# Fitting a nanobody to a DUF6879 domain protein

The site on this DUF6879 domain-containing protein from Actinomycetes poses a problem of mixed chemistry. Nonpolar side chains lie among charged residues and exposed backbone groups, so a binder must cover the greasy patches without stranding polar atoms away from water. All structures and binding effects described here come from computation and would need experiments to confirm them.

Target sequence: MFESFQRTISEHLDRPSYHEDFRRHYESGIRFLKKLERGQNFKERGFPSWEAFAAGEWDRALSLIEEKREIYAGQFQKAAELGILERRLRVVQFPVTPYVQWELFVLRLRVELGDNIRVMDARKISDIEADHLVPEVVILGDEVMYEVVYDEDGNAAGANRIADQGAIEETSAGFDALYRRGEDFAEFFNREIAPLDPPMVVH

Starting nanobody: EVQLVESGGGVVQPGGSLRLSCVASRINLRYSSVAWYRQTPGNQRDWLATISTTGYTYYADSVKGRFTVSRDNAKNTVYLQMNSLRPEDTALYYCRDFVQGYWGQGTLVTVSS

The two are predicted to dock like this:
Amino acid sequence: MFESFQRTISEHLDRPSYHEDFRRHYESGIRFLKKLERGQNFKERGFPSWEAFAAGEWDRALSLIEEKREIYAGQFQKAAELGILERRLRVVQFPVTPYVQWELFVLRLRVELGDNIRVMDARKISDIEADHLVPEVVILGDEVMYEVVYDEDGNAAGANRIADQGAIEETSAGFDALYRRGEDFAEFFNREIAPLDPPMVVH
Amino acid sequence: EVQLVESGGGVVQPGGSLRLSCVASRINLRYSSVAWYRQTPGNQRDWLATISTTGYTYYADSVKGRFTVSRDNAKNTVYLQMNSLRPEDTALYYCRDFVQGYWGQGTLVTVSS
């Protein structure tokens, strides 16, 4: 399903170069953005809600998510103005990690504001993941895709830029196939996330 | 096959009102953001308004305060209420599903002075 992705040539971009390259392509007239999210634990340094979560301050972490409302709303208004269709597939492992439990509250706000998020249970794709996990990737139309890179500690470390048209086409088709099998975000959230006690953050 | 059908267009005098409907088949709009666009001959489609699955709304500056987007999930329908219509609102109006990106065929609004 993602064989070309595993073999393709890429160019590493540091975080500032990644954000600038992404912005340029996002504004270039693309029609869609697809985000496949596989990692179960990332560090979101500089995001006040994540920092509160990491410090064990659950109620404050949830309260701080609301401060992103206007930023996210502006992003989705811009997507509509540009005519860009945005989709995310979030792969979740069980038991749900503390990070994913927190992140899905962030994603709930994004869905409220118009994001198109579906959830995939990692157990349902074990055959596809026999040799490699599905990629951590953002796809911008048919022009470019980025393997999002995190270091050994889970910190954001830029992205590997991929411009090979064959790899983009295969990866995009793979995303579409998995997205069609995904569960509605609100249904997953209400069943699997909302009933959980606050997470235990282990140092 | 997914199908979006717009209706409610027509001829109206300046200052008048129209209510457009977007009815879907083979897709449940409960799970979709829906947007309205309009197009005049020779021009690109202009975005007008979006309604999210939870009822959150966005408007282009050119229509804010005059147009209202709403949804009725029981009828699988999204509406555009257009008030205080102007001659420059004359266009073909489209709805668009924001999960699959399907477009309707459009409904014509003519505001004649």

Residues are numbered sequentially along each chain, not by an antibody scheme. Mutations are always in the nanobody, and each candidate is built on and compared with the incumbent, the best design so far.

## The loops around target L85, L113 and D184

The first candidate, T54E with F98Y, is expected to reduce affinity sharply. In the starting design, CDR2 residue T54 rests against target E112 and hydrogen-bonds to its backbone, while F98 in CDR3 covers target A80 and L85. The candidate cannot be placed reliably. A carboxylate beside E112 or a hydroxyl on a nonpolar patch could each be responsible.

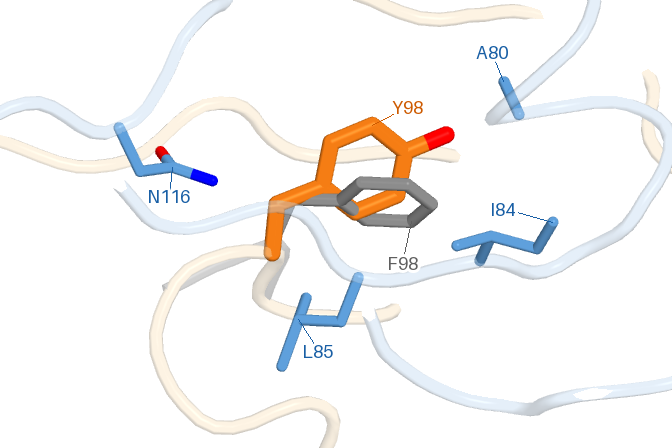
F98Y laid onto the earlier pose near target A80, I84, L85 and N116, with the old side chain gray, the new one orange and target residues blue. Throughout, dashed lines are the polar contacts of just the one model drawn; only those that persist from model to model count as bonds in the text.

Pairing Y56L with R96I is also expected to weaken binding greatly. Y56 in CDR2 lies against target L113, and R96 in CDR3 hydrogen-bonds to the backbone of target G83. Leucine offers less surface and isoleucine cannot form that side-chain bond, but without a dependable pose these remain possibilities.

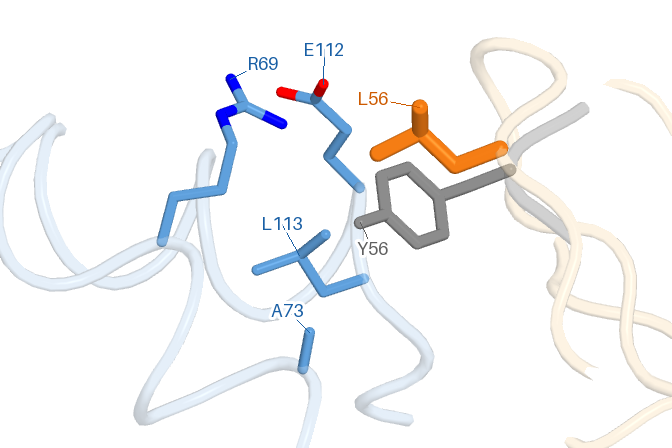
Y56L near target R69, A73, E112 and L113.

For Y31L with T50D, the expectation is a large drop in affinity. Y31 in CDR1 touches target D184 and hydrogen-bonds to E187, while T50 in CDR2 grazes target A80. No convincing complex emerges. Leucine lacks the bonding hydroxyl, and aspartate may be costly beside a methyl group.

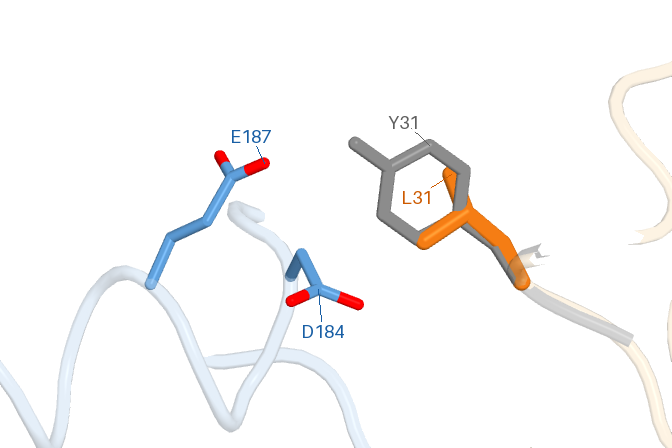
Y31L laid onto the earlier pose near target D184 and E187.

F98Q alone is expected to enhance affinity and becomes the incumbent. Glutamine gives up the ring's contact with target A80 but keeps the L85 contact and the backbone hydrogen bond to N116. Binder R96 now also meets L85, and V99 meets N116. A slimmer, flexible side chain may let CDR3 settle closer.

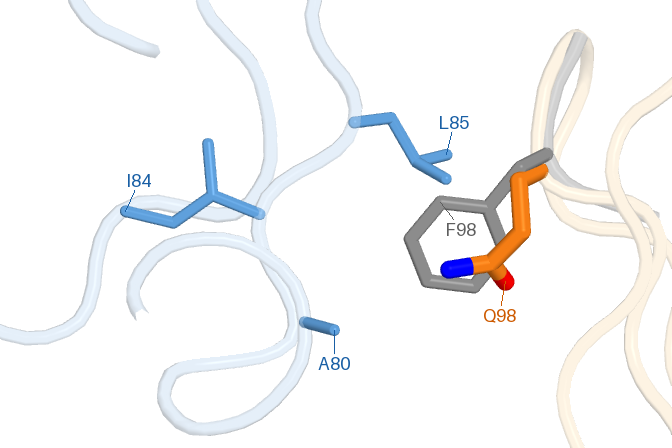
F98Q near target A80, I84 and L85.

Combining T53N and Y56R in CDR2 is expected to reduce affinity substantially. T53 only brushes target V111, whereas Y56 covers L113. The new pose is too uncertain to interpret, though a charged arginine is plausibly a poor substitute for a ring against leucine.

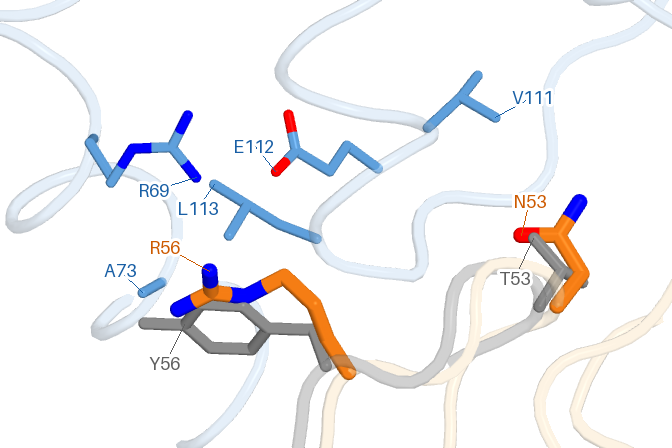
Y56R and T53N near target R69, A73, V111, E112 and L113.

The CDR1 pair Y31L and S33N is expected to enhance affinity greatly, and both mutations carry forward. The nanobody shifts. L31 gives up the tyrosine's contacts with target D184 and E187 and just reaches R87, while N33 lies against L85 where serine only skimmed G114. In CDR2, S52 now meets target G114, T53 hydrogen-bonds to N116, and Y58 gains F76. Binder Y37 and S52 lose their hydrogen bonds to the target backbone, and W47 leaves Q77.

The benefit seems to lie in this reseating, and neither mutation can claim it alone. Since Y31L also appeared with T50D, its outcome evidently depends on context.

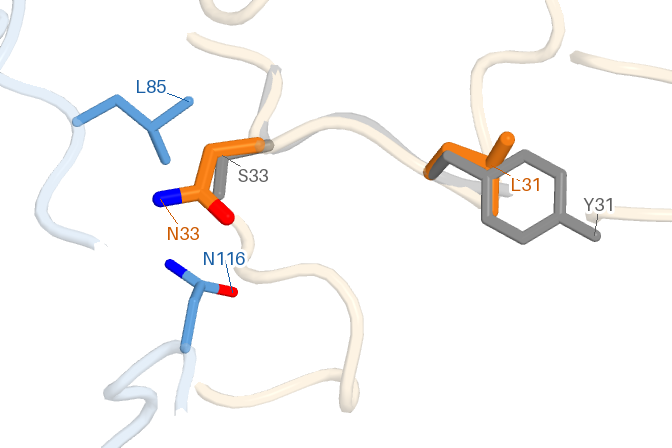
Y31L and S33N near target L85 and N116, with the old binder laid onto the new pose.

## The target helix from A73 to A80 and its neighbors

N33S with Y58D is expected to cut affinity severely. In the incumbent, Y58 spans target A73, F76, Q77 and A80 and hydrogen-bonds to the L113 backbone. Aspartate is short and charged, an unlikely match for that surface, and serine may forfeit N33's contact with L85. The candidate has no trustworthy placement.

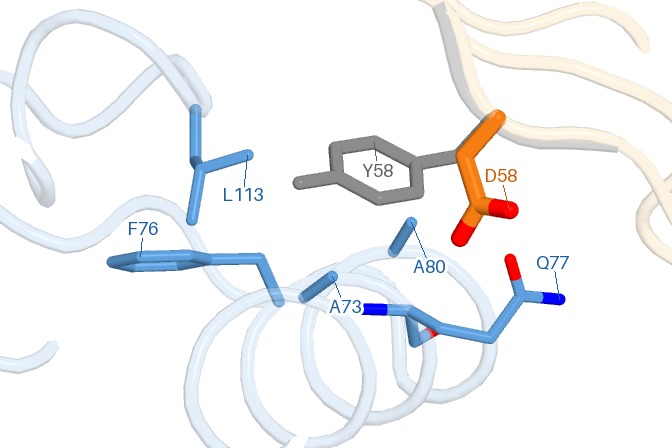
Y58D laid onto the earlier pose near target A73, F76, Q77, A80 and L113.

A steep loss of affinity is likewise expected from Y58I with Q98L. I58 retains target F76 and Q77 but loses A73, A80 and the L113 hydrogen bond, and neighboring Y59 loses its backbone bond to Q77. L98 keeps the backbone bond that Q98 makes to target R31 in this pose. The visible damage centers on position 58, although Q98L may contribute.

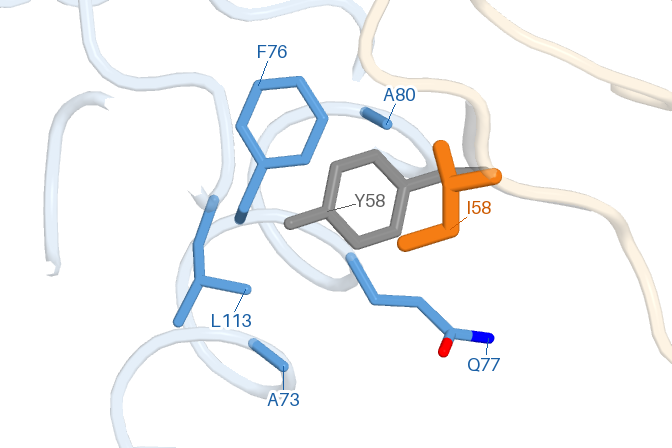
Y58I near target A73, F76, Q77, A80 and L113.

T50N together with Y58K is expected to reduce affinity markedly. Both positions face target A80, T50 only lightly, and the candidate finds no well-defined pose. Lysine has length but lacks tyrosine's flat face, and asparagine makes position 50 more polar.

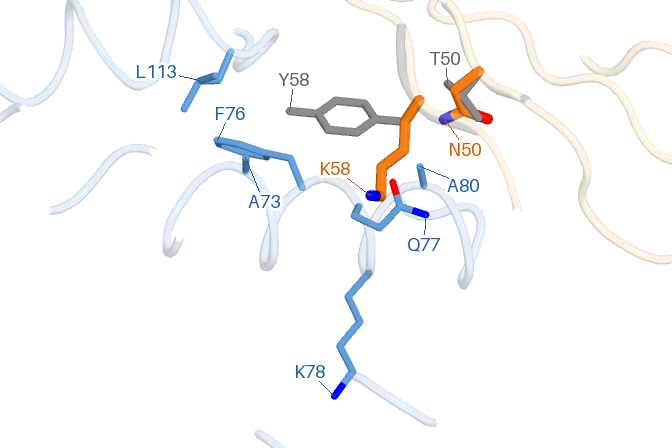
Y58K and T50N laid onto the earlier pose near target A73, F76, Q77, K78, A80 and L113.

With N33F and T50V, affinity is again expected to fall far. Greasier residues might seem suited to target L85 and A80, the respective neighbors of N33 and T50, yet no credible complex forms. Phenylalanine may be too bulky, or the threonine hydroxyl may matter in a way the contacts do not reveal.

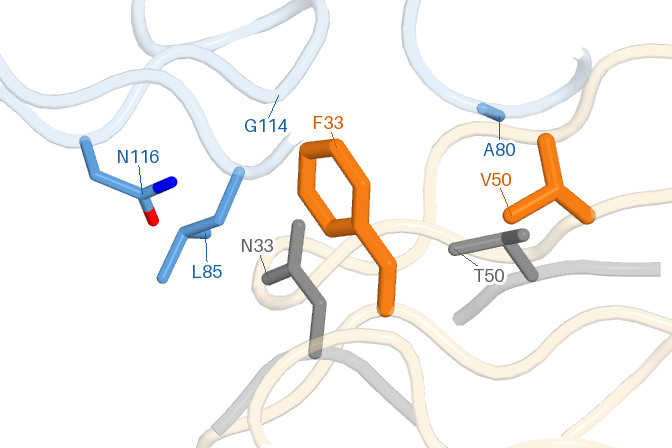
N33F and T50V near target A80, L85, G114 and N116.

## CDR3 beside target R31, and CDR2 around L113

The CDR3 pair R96Q and G101E is expected to leave affinity about unchanged, so the incumbent stays. Q96 removes a positive charge near target R31 and grazes L85, while E101 rests on L85 where glycine only brushed R31. The pose shifts: binder N33 trades L85 for hydrogen bonds to G114 and N116, but S52 loses G114 and T53 loses N116. Gains and losses apparently cancel.

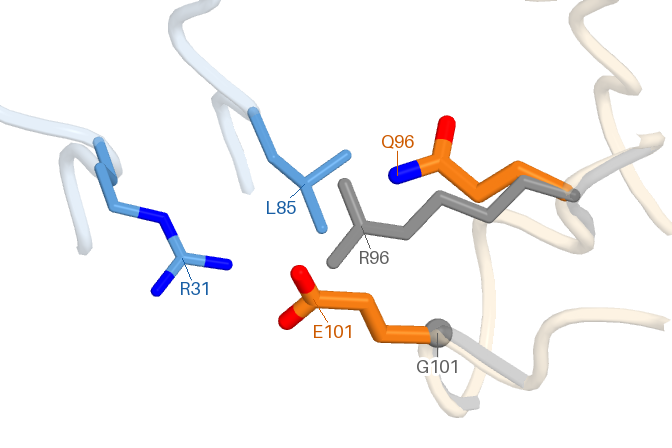
G101E and R96Q near target R31 and L85, with the old binder laid onto the new pose.

Y58L by itself is expected to reduce affinity strongly. Leucine makes only glancing contact with target A73, Q77 and L113, losing F76, A80 and the hydrogen bond. As the nanobody moves, N33 exchanges L85 for G114 and W47 regains Q77, but S52 and T53 lose their partners. This single mutation suggests that hydrophobicity cannot replace tyrosine's reach and hydroxyl.

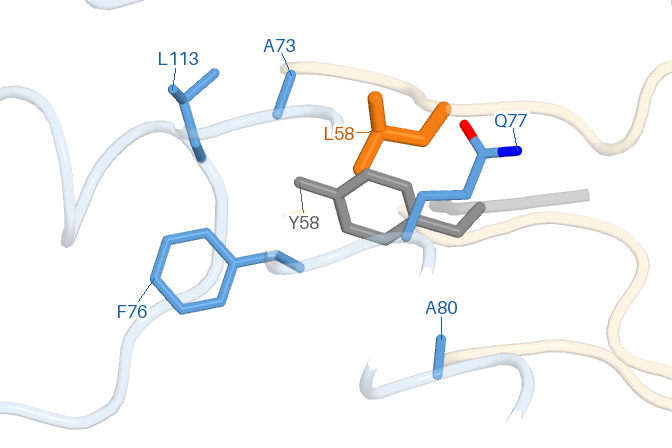
Y58L near target A73, F76, Q77, A80 and L113.

Affinity is expected to rise with S52A and T57G, which together give the new incumbent. A52 sits against target G114 just as serine did, and position 57 has no lasting target contact before or after. The contacts therefore do not explain the gain. Shedding a hydroxyl at a close contact or relaxing the CDR2 backbone might help.

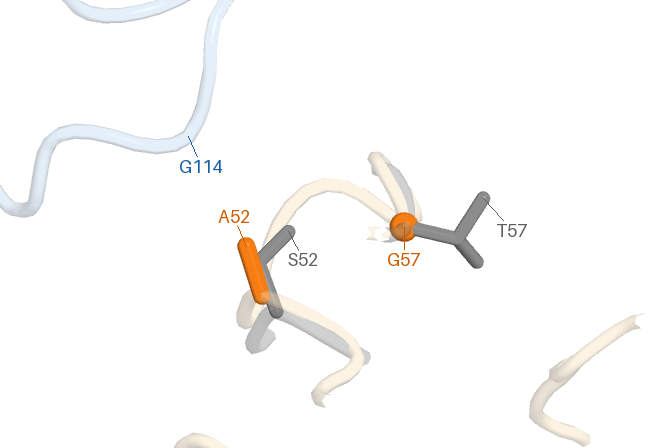
S52A and T57G with target G114.

R96E is expected to lower affinity considerably. It replaces a like-charge pairing with a salt bridge to target R31, which looks attractive, but binder Q98 loses its contact with L85. The bridge may not repay the cost of taking glutamate out of water and disturbing CDR3, though the contacts only partly account for so large a loss.

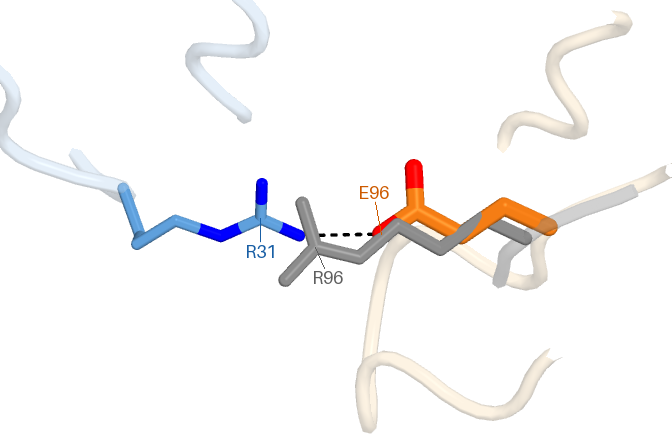
R96E beside target R31.

No appreciable change in affinity is expected from V99L with Q100E, and neither is kept. Both CDR3 positions preserve their backbone hydrogen bonds to target R31, and L99 adds contact with L85. Main-chain bonding probably explains the tolerance of different side chains.

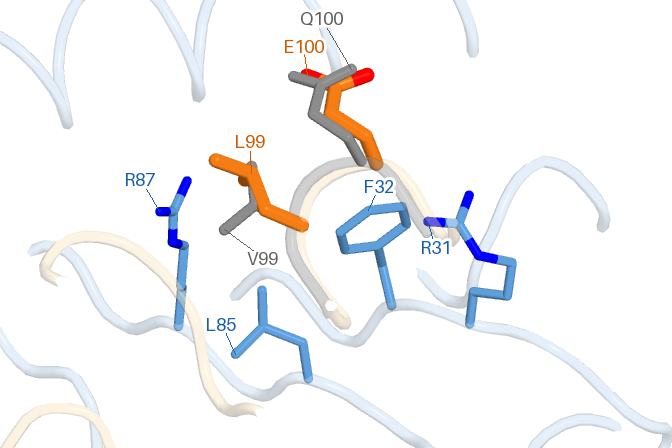
V99L and Q100E near target R31, F32, L85 and R87.

T54A with Q100E is expected to reduce affinity. Where T54 skims target V111, E112 and G114, A54 settles against E112, and E100 loses the backbone bond to R31, only grazing L85 and R87. In the shifted pose, N33 moves from L85 to G114, A52 leaves G114, and Y58 gains side-chain contact with L113 but loses A80. Q100E was tolerated alongside V99L, which casts suspicion on T54A without isolating it.

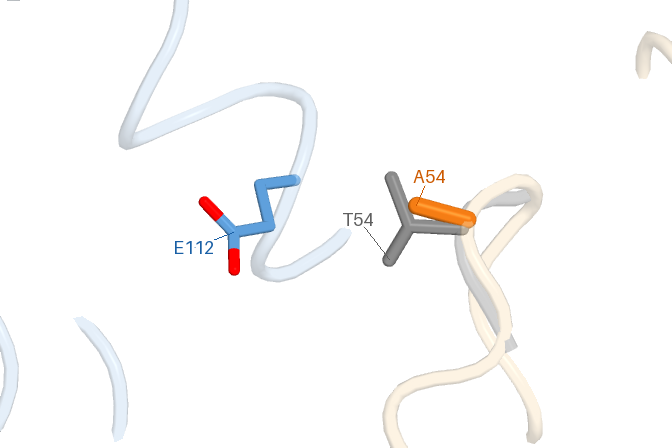
T54A near target E112, with the old binder laid onto the new pose.

## The assembled interface

The best design overall carries Y31L, S33N, S52A, T57G and F98Q. Its interface is modelled with confidence, and it is expected to bind far more strongly than the starting nanobody.

Final sequence: EVQLVESGGGVVQPGGSLRLSCVASRINLRLSNVAWYRQTPGNQRDWLATIATTGYGYYADSVKGRFTVSRDNAKNTVYLQMNSLRPEDTALYYCRDQVQGYWGQGTLVTVSS

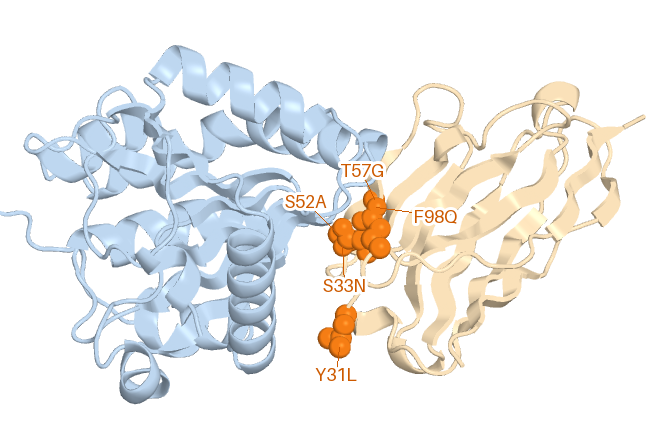
The whole final complex, with the target pale blue, the binder pale orange and side chains that differ from the start as orange spheres.

## What the predictions favor

The clearest preference is for tyrosine at binder position 58, spanning target A73, F76, Q77 and A80 while hydrogen-bonding to the L113 backbone. Around it, W47 covers target A80 and E81, T50 meets A80, Y56 covers L113, and Y59 bonds through its backbone to Q77. Small A52 fits against target G114, and T53 supplies a polar partner for N116.

Against target L85, the predictions favor modest amide side chains: glutamine over phenylalanine at binder position 98, and asparagine at 33, introduced together with L31. Binder positions 98 to 100 hold target R31 through their backbone, so loop placement probably matters more than side-chain identity at 99 and 100.

They argue against aliphatic or charged replacements for Y58, and against glutamate at 96 despite its salt bridge. Changes at binder positions 50, 53, 54 and 56, and a ring at 33, also warrant caution, although these were tested only in pairs.